The binder covers a surface made of helix, strand and loop on an Activator of Hsp90 ATPase homologue 1/2-like C-terminal domain-containing protein from a Chloroflexota bacterium. The site includes a hydrophobic patch rich in aromatic side chains, an exposed strand edge, and a helix bearing both charged and nonpolar residues. The binder is an 81-residue minibinder that sets a loop against the patch, pairs its first strand with the edge, and rests its other strands against the helix.

Target sequence: MAETFVGHASVTINTSRAHVWDALVNPEKIKQYMPVTSVVSDWRENSPIVWRSEFQDKPFEVRGTILRSDPERLLEYDHSLPVFRASGRGHSSASHQRVTIELRDEGAQTHVSVTEQGNKTRRELEHSEGSWRMVLNGMKALLEGARV

Starting binder sequence: MDLEKLIEKIESAPDLMPPFNRIRVEGEVTLEEVKEIYERLKEVPPKAPFQIIFSVGPDEEVALFIERDKNGNVVVHGEKI

Modelled complex:
Amino acid sequence: MAETFVGHASVTINTSRAHVWDALVNPEKIKQYMPVTSVVSDWRENSPIVWRSEFQDKPFEVRGTILRSDPERLLEYDHSLPVFRASGRGHSSASHQRVTIELRDEGAQTHVSVTEQGNKTRRELEHSEGSWRMVLNGMKALLEGARV
Amino acid sequence: MDLEKLIEKIESAPDLMPPFNRIRVEGEVTLEEVKEIYERLKEVPPKAPFQIIFSVGPDEEVALFIERDKNGNVVVHGEKI
Repeated sequence: MAETFVGHASVTINTSRAHVWDALVNPEKIKQYMPVTSVVSDWRENSPIVWRSEFQDKPFEVRGTILRSDPERLLEYDHSLPVFRASGRGHSSASHQRVTIELRDEGAQTHVSVTEQGNKTRRELEHSEGSWRMVLNGMKALLEGARV
Repeated sequence: MDLEKLIEKIESAPDLMPPFNRIRVEGEVTLEEVKEIYERLKEVPPKAPFQIIFSVGPDEEVALFIERDKNGNVVVHGEKI
């Protein structure tokens, strides 16, 4: 396709890049703004990353690969889609999403920018952007102490 | 495929945010099965917007997008992708 449907979402958080980075790679922080039971990675380039959640008392996981990891500046990874197995064994999904998260100083604040590649339609792009806004708003609330 | 089990999984899913905001159903399904799922999803309000992707033939995929409108009503959209 000549034109891509790259999703984009961003937020500005009243904290340092170091605190934002900790929220990105610290599983105990990640669990507070994402619906996961675990995240396992050493966050090094070319290493695996696995997100797990519980779904009807069974593990539900997504696997990916860290593509770039520049502390306090950039985290990039890809991942496959999770698969529901409604009637037994199923096929591996070939679909992948690529996520790039960039951090920049904005005075005393941090600008967090997310892009997501792998969208095939404008509706998928809109879905991507809405979903990432929810994640980023959760991260902002966590890091600014506005959690309830 | 066991449609009732699939629907139960969708209805009981946790908050579906990245990377869980897109789910692929394994195996090939018919458009009739997708329409049945579409009708059932209209009756179940989601906690968060999500996408579910079905294979309906060779190189042919259909996505359902489940979300709420500004009034809080469940809206389900279907499209080929």

All structures and changes in binding described here are computed predictions, not measurements. Each variant is built on the current lead, the best design up to that point, and is compared with it.

## Variant 1: Ala13

The replacement is alanine 13 to valine, in a binder loop where the alanine rests against the target's Phe55. Engineered into the current lead, it is predicted to preserve binding. Valine keeps the Phe55 contact, so its extra bulk seems to fit without adding anything useful. The starting design remains the lead.

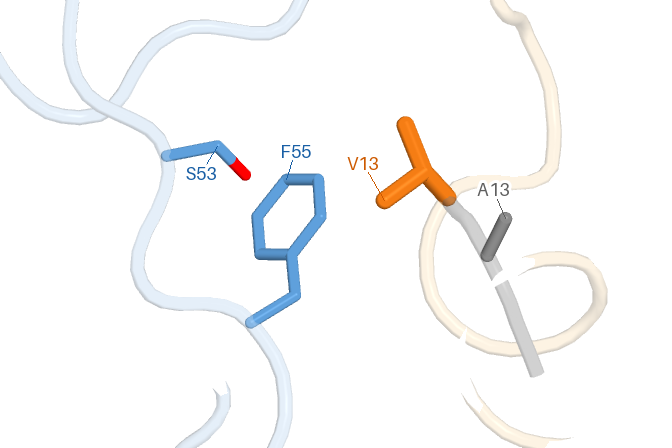
Alanine 13 to valine, with the old side chain in gray, the new one in orange, and target Ser53 and Phe55 in blue. In every panel, a dashed line is a polar contact in that particular model; some don't hold up in repeat predictions, and the text doesn't count them.

## Variant 2: Gln51

Glutamine 51 to leucine changes a residue on the binder's second strand that lies against target Glu124 and hydrogen-bonds to it. The modelled complex is about as tight as that of the current lead. Leucine leaves Glu124 and leans on target His127, and this packing may offset the lost hydrogen bond. Glutamine stays.

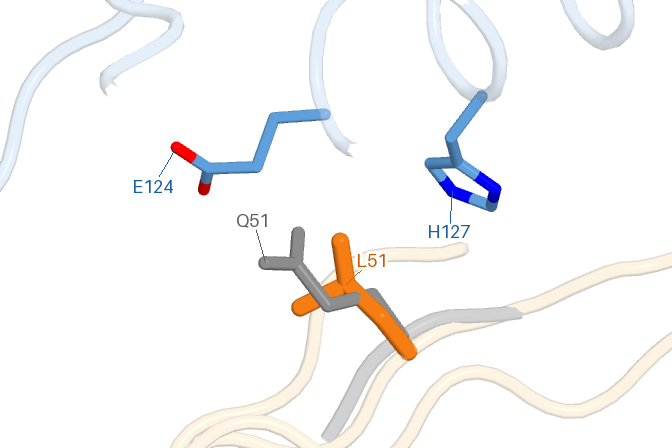
Glutamine 51 to leucine, beside target Glu124 and His127.

## Variant 3: Phe50 and Glu61

This variant combines phenylalanine 50 to arginine, on the binder's second strand, with glutamate 61 to isoleucine, on its third. The phenylalanine only grazes target His127, while the glutamate forms a salt bridge with target Lys120. Predicted binding is down against the current lead.

Arginine remains just as marginal at His127, and isoleucine finds no stable partner on the target. Losing the salt bridge is a plausible cause, although the two replacements are not separated here. Neither is kept.

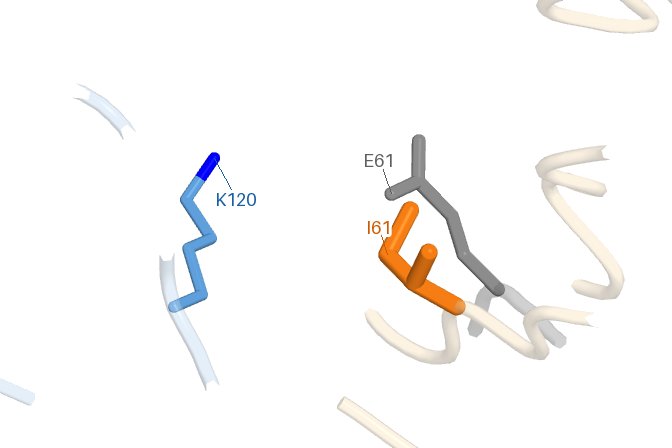
Glutamate 61 to isoleucine, with target Lys120.

## Variant 4: Val25

Valine 25 to tyrosine enlarges a side chain on the binder's first strand that just reaches target Phe84. Placed in the current lead, the replacement leaves computed binding about the same. The tyrosine ring does settle against Phe84, a reminder that an added contact need not improve a design. Valine is retained.

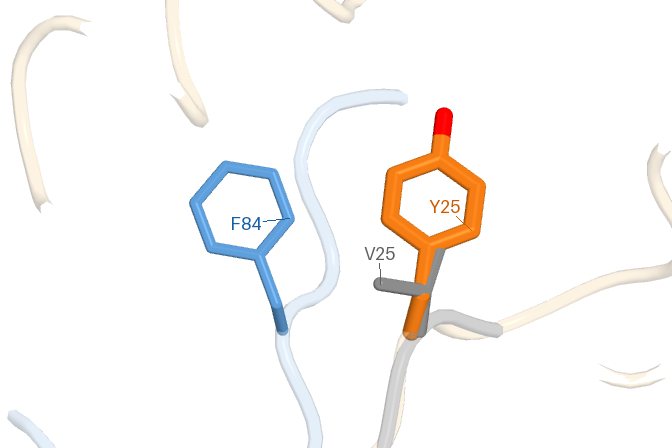
Valine 25 to tyrosine, next to target Phe84.

## Variant 5: Glu67

Glutamate 67 to proline falls on the binder's third strand, where the glutamate brushes target Arg123. The variant is predicted to bind about as tightly as the current lead. Proline makes no lasting contact with the target. It often disrupts strands because it lacks a backbone NH, but it appears to be tolerated here, and there is little contact to lose. The lead is unchanged.

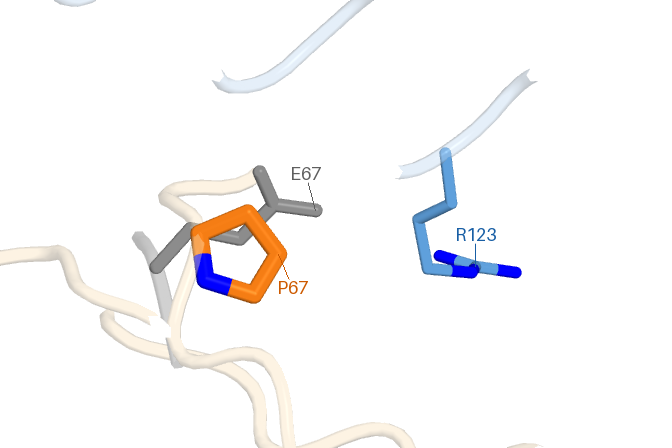
Glutamate 67 to proline, with target Arg123.

## Variant 6: Ile81

Isoleucine 81 to valine trims the binder's C-terminal residue, which sits against target Thr121. Predicted binding is flat relative to the current lead. Valine still meets Thr121 and also touches target Lys120, suggesting that either branched side chain serves at this position. Isoleucine stays.

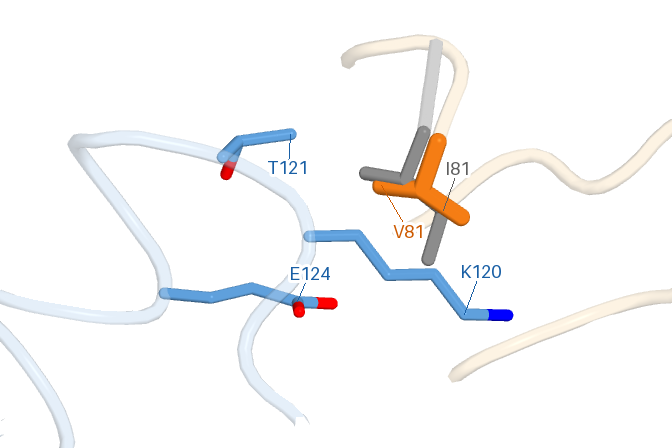
Isoleucine 81 to valine, near target Lys120, Thr121 and Glu124.

## Variant 7: Leu16

Leucine 16 to tyrosine alters a binder loop residue that has no consistent contact with the target. Engineered into the current lead, the replacement tightens predicted binding, and this variant becomes the lead.

Tyrosine makes no consistent contact either, so its own contacts do not explain the gain. The binder's Asn21 and Arg22 now lie against target His127, which could reflect an effect on the loop's shape, but the same contacts appear in variant 6 without benefit.

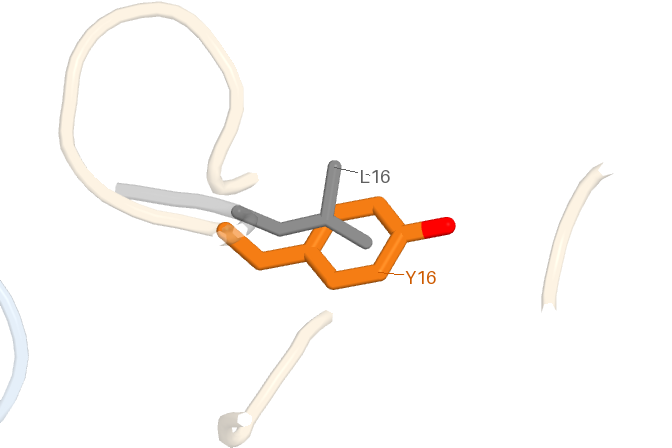
Leucine 16 to tyrosine, with no target residue near enough to be drawn.

## Variant 8: Arg24

Arginine 24 to valine lies on the binder's first strand, where the arginine's backbone hydrogen-bonds to the backbone of target Pro82 and Phe84. The complex is expected to hold about as tightly as the current lead's. Valine keeps those bonds and adds a contact with target Leu81. Because the pairing runs through the main chain, it probably depends little on which of these side chains is present. Arginine is retained.

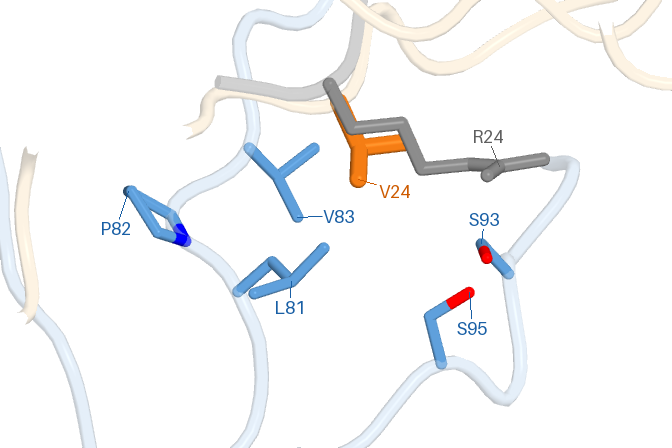
Arginine 24 to valine, alongside target Leu81, Pro82, Val83, Ser93 and Ser95.

## Variant 9: Glu61

Glutamate 61 to tryptophan puts a large aromatic residue where the binder's third strand forms its salt bridge with target Lys120. Computed binding falls below that of the current lead. Tryptophan rests on target Ser93 but offers the lysine no opposite charge. Together with variant 3, this suggests that the position benefits more from an acid than from hydrophobic bulk. The replacement is dropped.

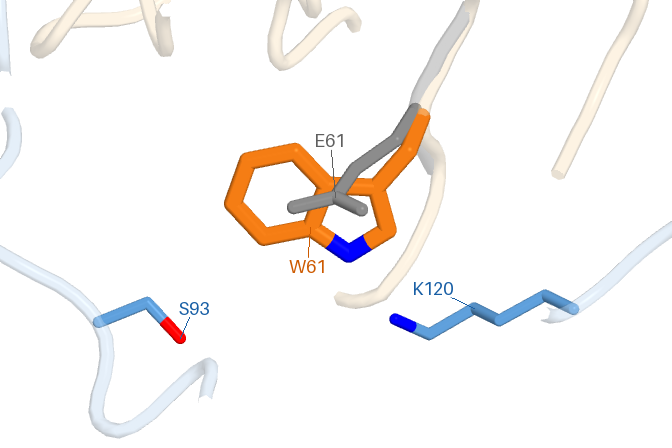
Glutamate 61 to tryptophan, with target Ser93 and Lys120.

## Variant 10: Glu79

Glutamate 79 to lysine reverses a charge on the binder's fourth strand. The glutamate hydrogen-bonds to target Thr121 and lies against both it and Arg123. Introduced into the current lead, the replacement is predicted to loosen binding greatly.

Lysine holds no stable contact with the target, and the binder's Phe65 loses touch with target His127. The likely reason is that lysine cannot accept a hydrogen bond as glutamate does, and that it brings positive charge toward the target's Lys120 and Arg123. Glutamate stays.

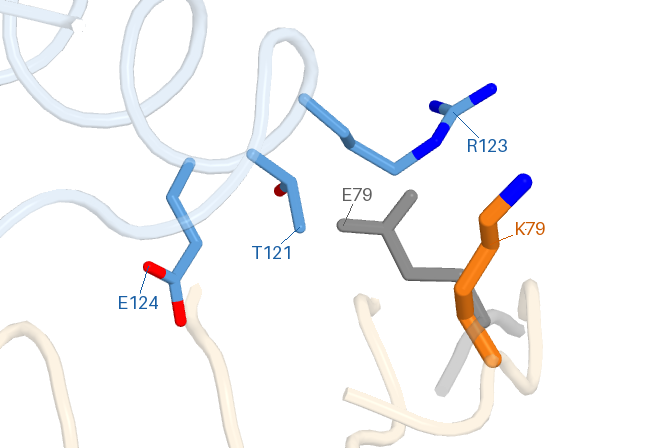
Glutamate 79 to lysine, near target Thr121, Arg123 and Glu124.

## Variant 11: Lys9 and His77

Lysine 9 to arginine, in the binder's first helix, comes with histidine 77 to glutamate, on its fourth strand. The lysine contacts target Phe84 and the histidine contacts target Arg123. The modelled complex is tighter than the current lead's, and both replacements are carried forward.

Arg9 reaches target Lys58 and Phe60 as well as Phe84, while Glu77 forms a salt bridge with Arg123. Arginine's flat guanidinium group suits aromatic neighbours, and an acid complements the basic stretch around Arg123. Either or both could account for the gain, since neither is tested alone.

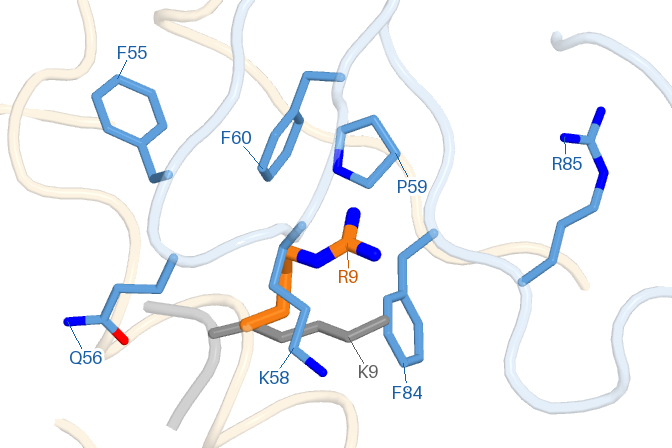
Lysine 9 to arginine, among target residues including Lys58, Phe60 and Phe84.

## Variant 12: Ala48

Alanine 48 to tyrosine enlarges a binder loop residue that only skims target Met134. Built into the current lead, the replacement strengthens predicted binding and is kept. Tyrosine also only skims Met134, and a few contacts elsewhere disappear, including that of binder Arg9 with target Phe60. The contacts offer no explanation for this improvement.

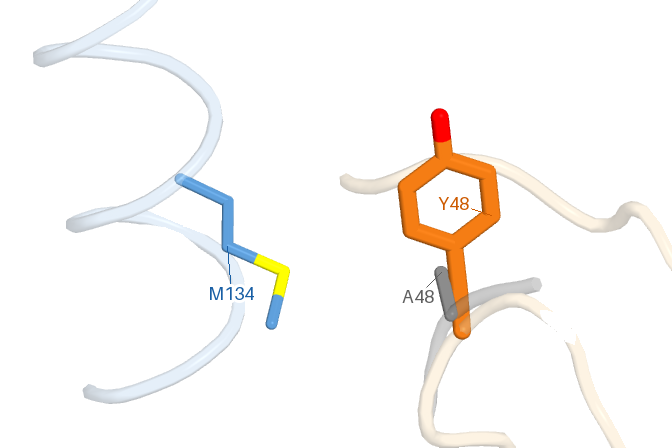
Alanine 48 to tyrosine, beside target Met134.

## Variant 13: Phe20 and Arg22

Phenylalanine 20 to tryptophan is paired with arginine 22 to tyrosine. The phenylalanine, in a binder loop, nestles among the target's Met34, Pro35, Val36, Trp51, Phe60 and Val62. The arginine, on the first strand, touches target Leu81, Gln97 and Glu124, and hydrogen-bonds to Asn119 and the Glu124 backbone. The variant is predicted to bind far less tightly than the current lead.

Its position on the target is too uncertain for new contacts to be described. Tryptophan may crowd the hydrophobic patch, and tyrosine may fail to reproduce arginine's hydrogen bonds, but their effects cannot be told apart. Both are discarded.

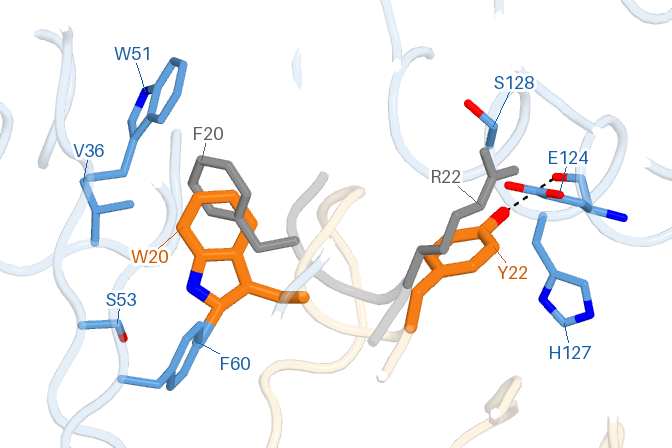
Phenylalanine 20 to tryptophan and arginine 22 to tyrosine, with target residues including Val36, Trp51, Phe60, Glu124 and His127.

## Variant 14: Pro19 and Val29

Proline 19 to isoleucine and valine 29 to isoleucine both fall in binder loops. The proline fits against target Met34, Trp132 and Val135, whereas the valine scarcely reaches target Ala86. Predicted binding is sharply down against the current lead.

Ile19 touches target Met34 and Trp51 but leaves Trp132 and Val135, and Ile29 settles on Ala86. The binder's Pro49 also parts from target Met134. Lost packing along the target helix is a likely cause, though this pair alone cannot assign it to one replacement. Neither is adopted.

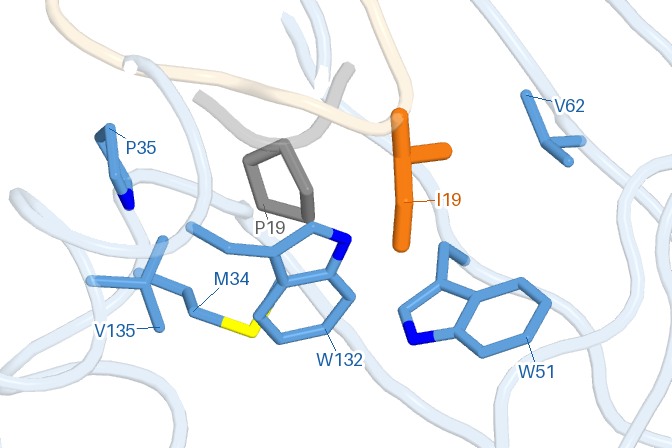
Proline 19 to isoleucine, among target residues including Met34, Trp51, Trp132 and Val135.

## Variant 15: Phe20

Phenylalanine 20 to threonine puts a small polar residue where the binder's ring meets the target's hydrophobic patch, including Val36, Trp51 and Phe60. Engineered into the current lead, it loosens computed binding. Threonine touches only target His79 and is probably too small and polar to cover the patch. Phenylalanine stays.

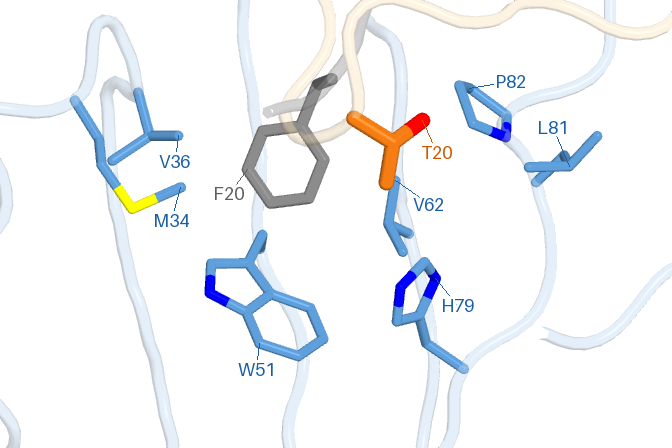
Phenylalanine 20 to threonine, with target residues including Val36, Trp51, Val62 and His79.

## Variant 16: Glu79 and Ile81

Glutamate 79 to arginine and isoleucine 81 to phenylalanine change the binder's C-terminal end. Both original residues lie against target Thr121, and the glutamate also hydrogen-bonds to it. The modelled complex is less tight than the current lead's.

Arg79 only grazes target Arg123, while Phe81 spreads over target Lys120, Thr121 and Glu124. As in variant 10, a basic residue at binder position 79 gives up the hydrogen bond, which probably contributes to the loss. Whether the phenylalanine helps or harms is unresolved, and neither replacement is kept.

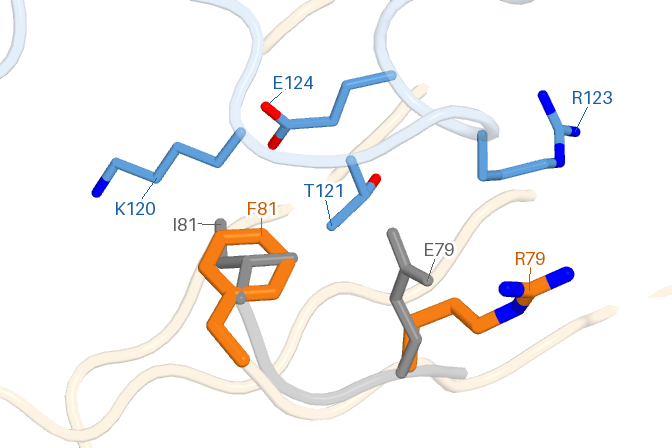
Isoleucine 81 to phenylalanine and glutamate 79 to arginine, near target Lys120, Thr121, Arg123 and Glu124.

## Variant 17: Pro19

Proline 19 to isoleucine is now made alone, at the binder loop position that meets target Met34, Trp132 and Val135. Predicted binding drops far below that of the current lead.

Isoleucine contacts target Met34, Trp51 and Val62, again leaving Trp132 and Val135, and binder Pro49 again loses target Met134. This replacement is therefore enough to cause a large loss like that of variant 14. Proline's ring probably holds the loop in a shape that fits the target helix, something hydrophobicity alone does not supply. Proline is retained.

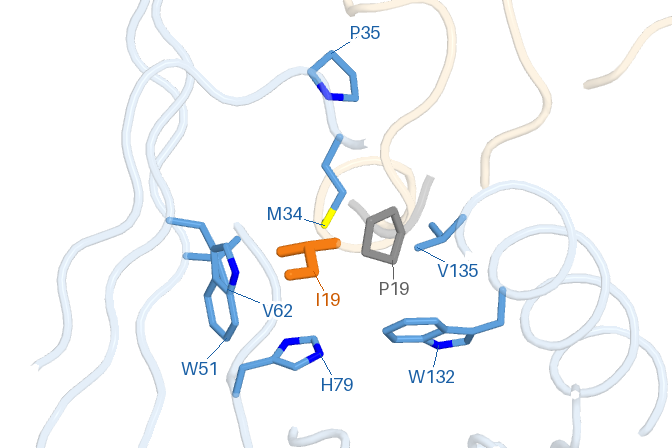
Proline 19 to isoleucine, with target residues including Met34, Trp51, Val62, Trp132 and Val135.

## Variant 18: Ala13 and Gln51

Alanine 13 to threonine, in a binder loop, is combined with glutamine 51 to histidine, on the second strand. In the current lead the alanine has no regular target contact, while the glutamine hydrogen-bonds to target Glu124 and lies against it and His127. Engineered in together, the replacements greatly loosen predicted binding.

Thr13 just brushes target Phe55, and His51 keeps its Glu124 contacts but leaves His127. Elsewhere, binder Asn21 loses its hydrogen bonds to target His127 and Ser131, and binder Met17 separates from target Pro35, suggesting that the loop has shifted. Each position tolerates a different replacement in variants 1 and 2, and neither can be singled out here. The lead is unchanged.

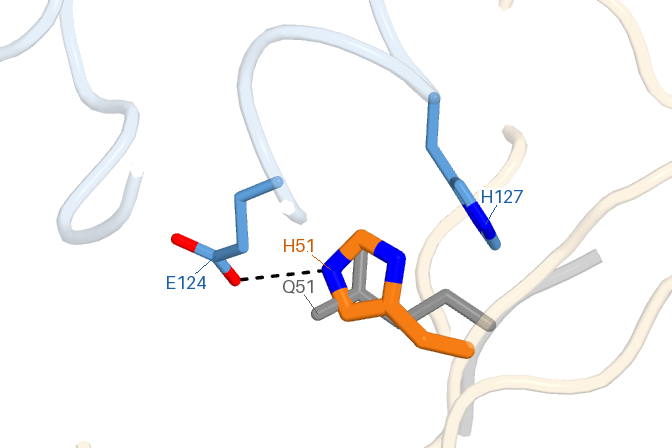
Glutamine 51 to histidine, beside target Glu124 and His127.

## The final design

The best design overall is variant 12, which carries lysine 9 to arginine, leucine 16 to tyrosine, alanine 48 to tyrosine and histidine 77 to glutamate. It is predicted to bind far better than the starting design, and its interface is modelled with confidence.

Final binder sequence: MDLEKLIERIESAPDYMPPFNRIRVEGEVTLEEVKEIYERLKEVPPKYPFQIIFSVGPDEEVALFIERDKNGNVVVEGEKI

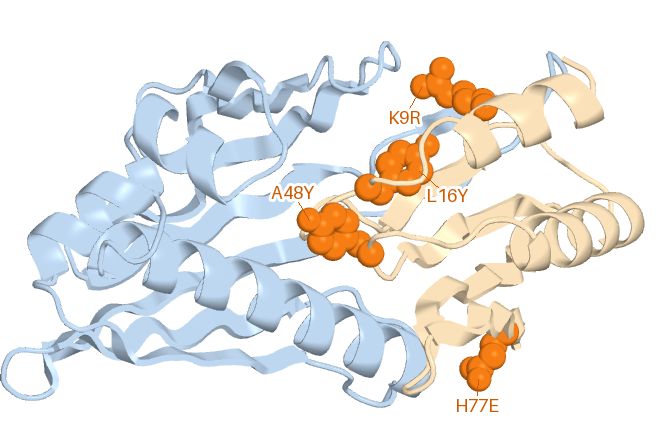
The whole final complex, with the target in pale blue, the binder in pale orange, and the side chains that differ from the start as orange spheres.

## What this target wants from a binder

The predictions favor a closely fitted hydrophobic loop, with binder Pro19 against target Trp132 and Val135, and binder Phe20 on the patch around target Trp51. Next to them, the binder's Asn21 and Arg22 supply hydrogen bonds in and near the target helix. The first strand pairs with the target's backbone through positions 24 and 26, and tolerates the side chains tried at 24 and 25.

Facing the target's Lys120, Thr121 and Arg123, the predictions favor glutamates at binder positions 61 and 79. They also favor Glu77 and Arg9 on the binder, though only tested as a pair, and tyrosines at loop positions 16 and 48, for reasons the contacts do not reveal.

The changes to avoid, by these predictions, are isoleucine for the binder's Pro19, a small polar residue at 20, a hydrophobic residue at 61 and a positive charge at 79. The same holds for two combinations on the binder, Trp20 with Tyr22 and Thr13 with His51.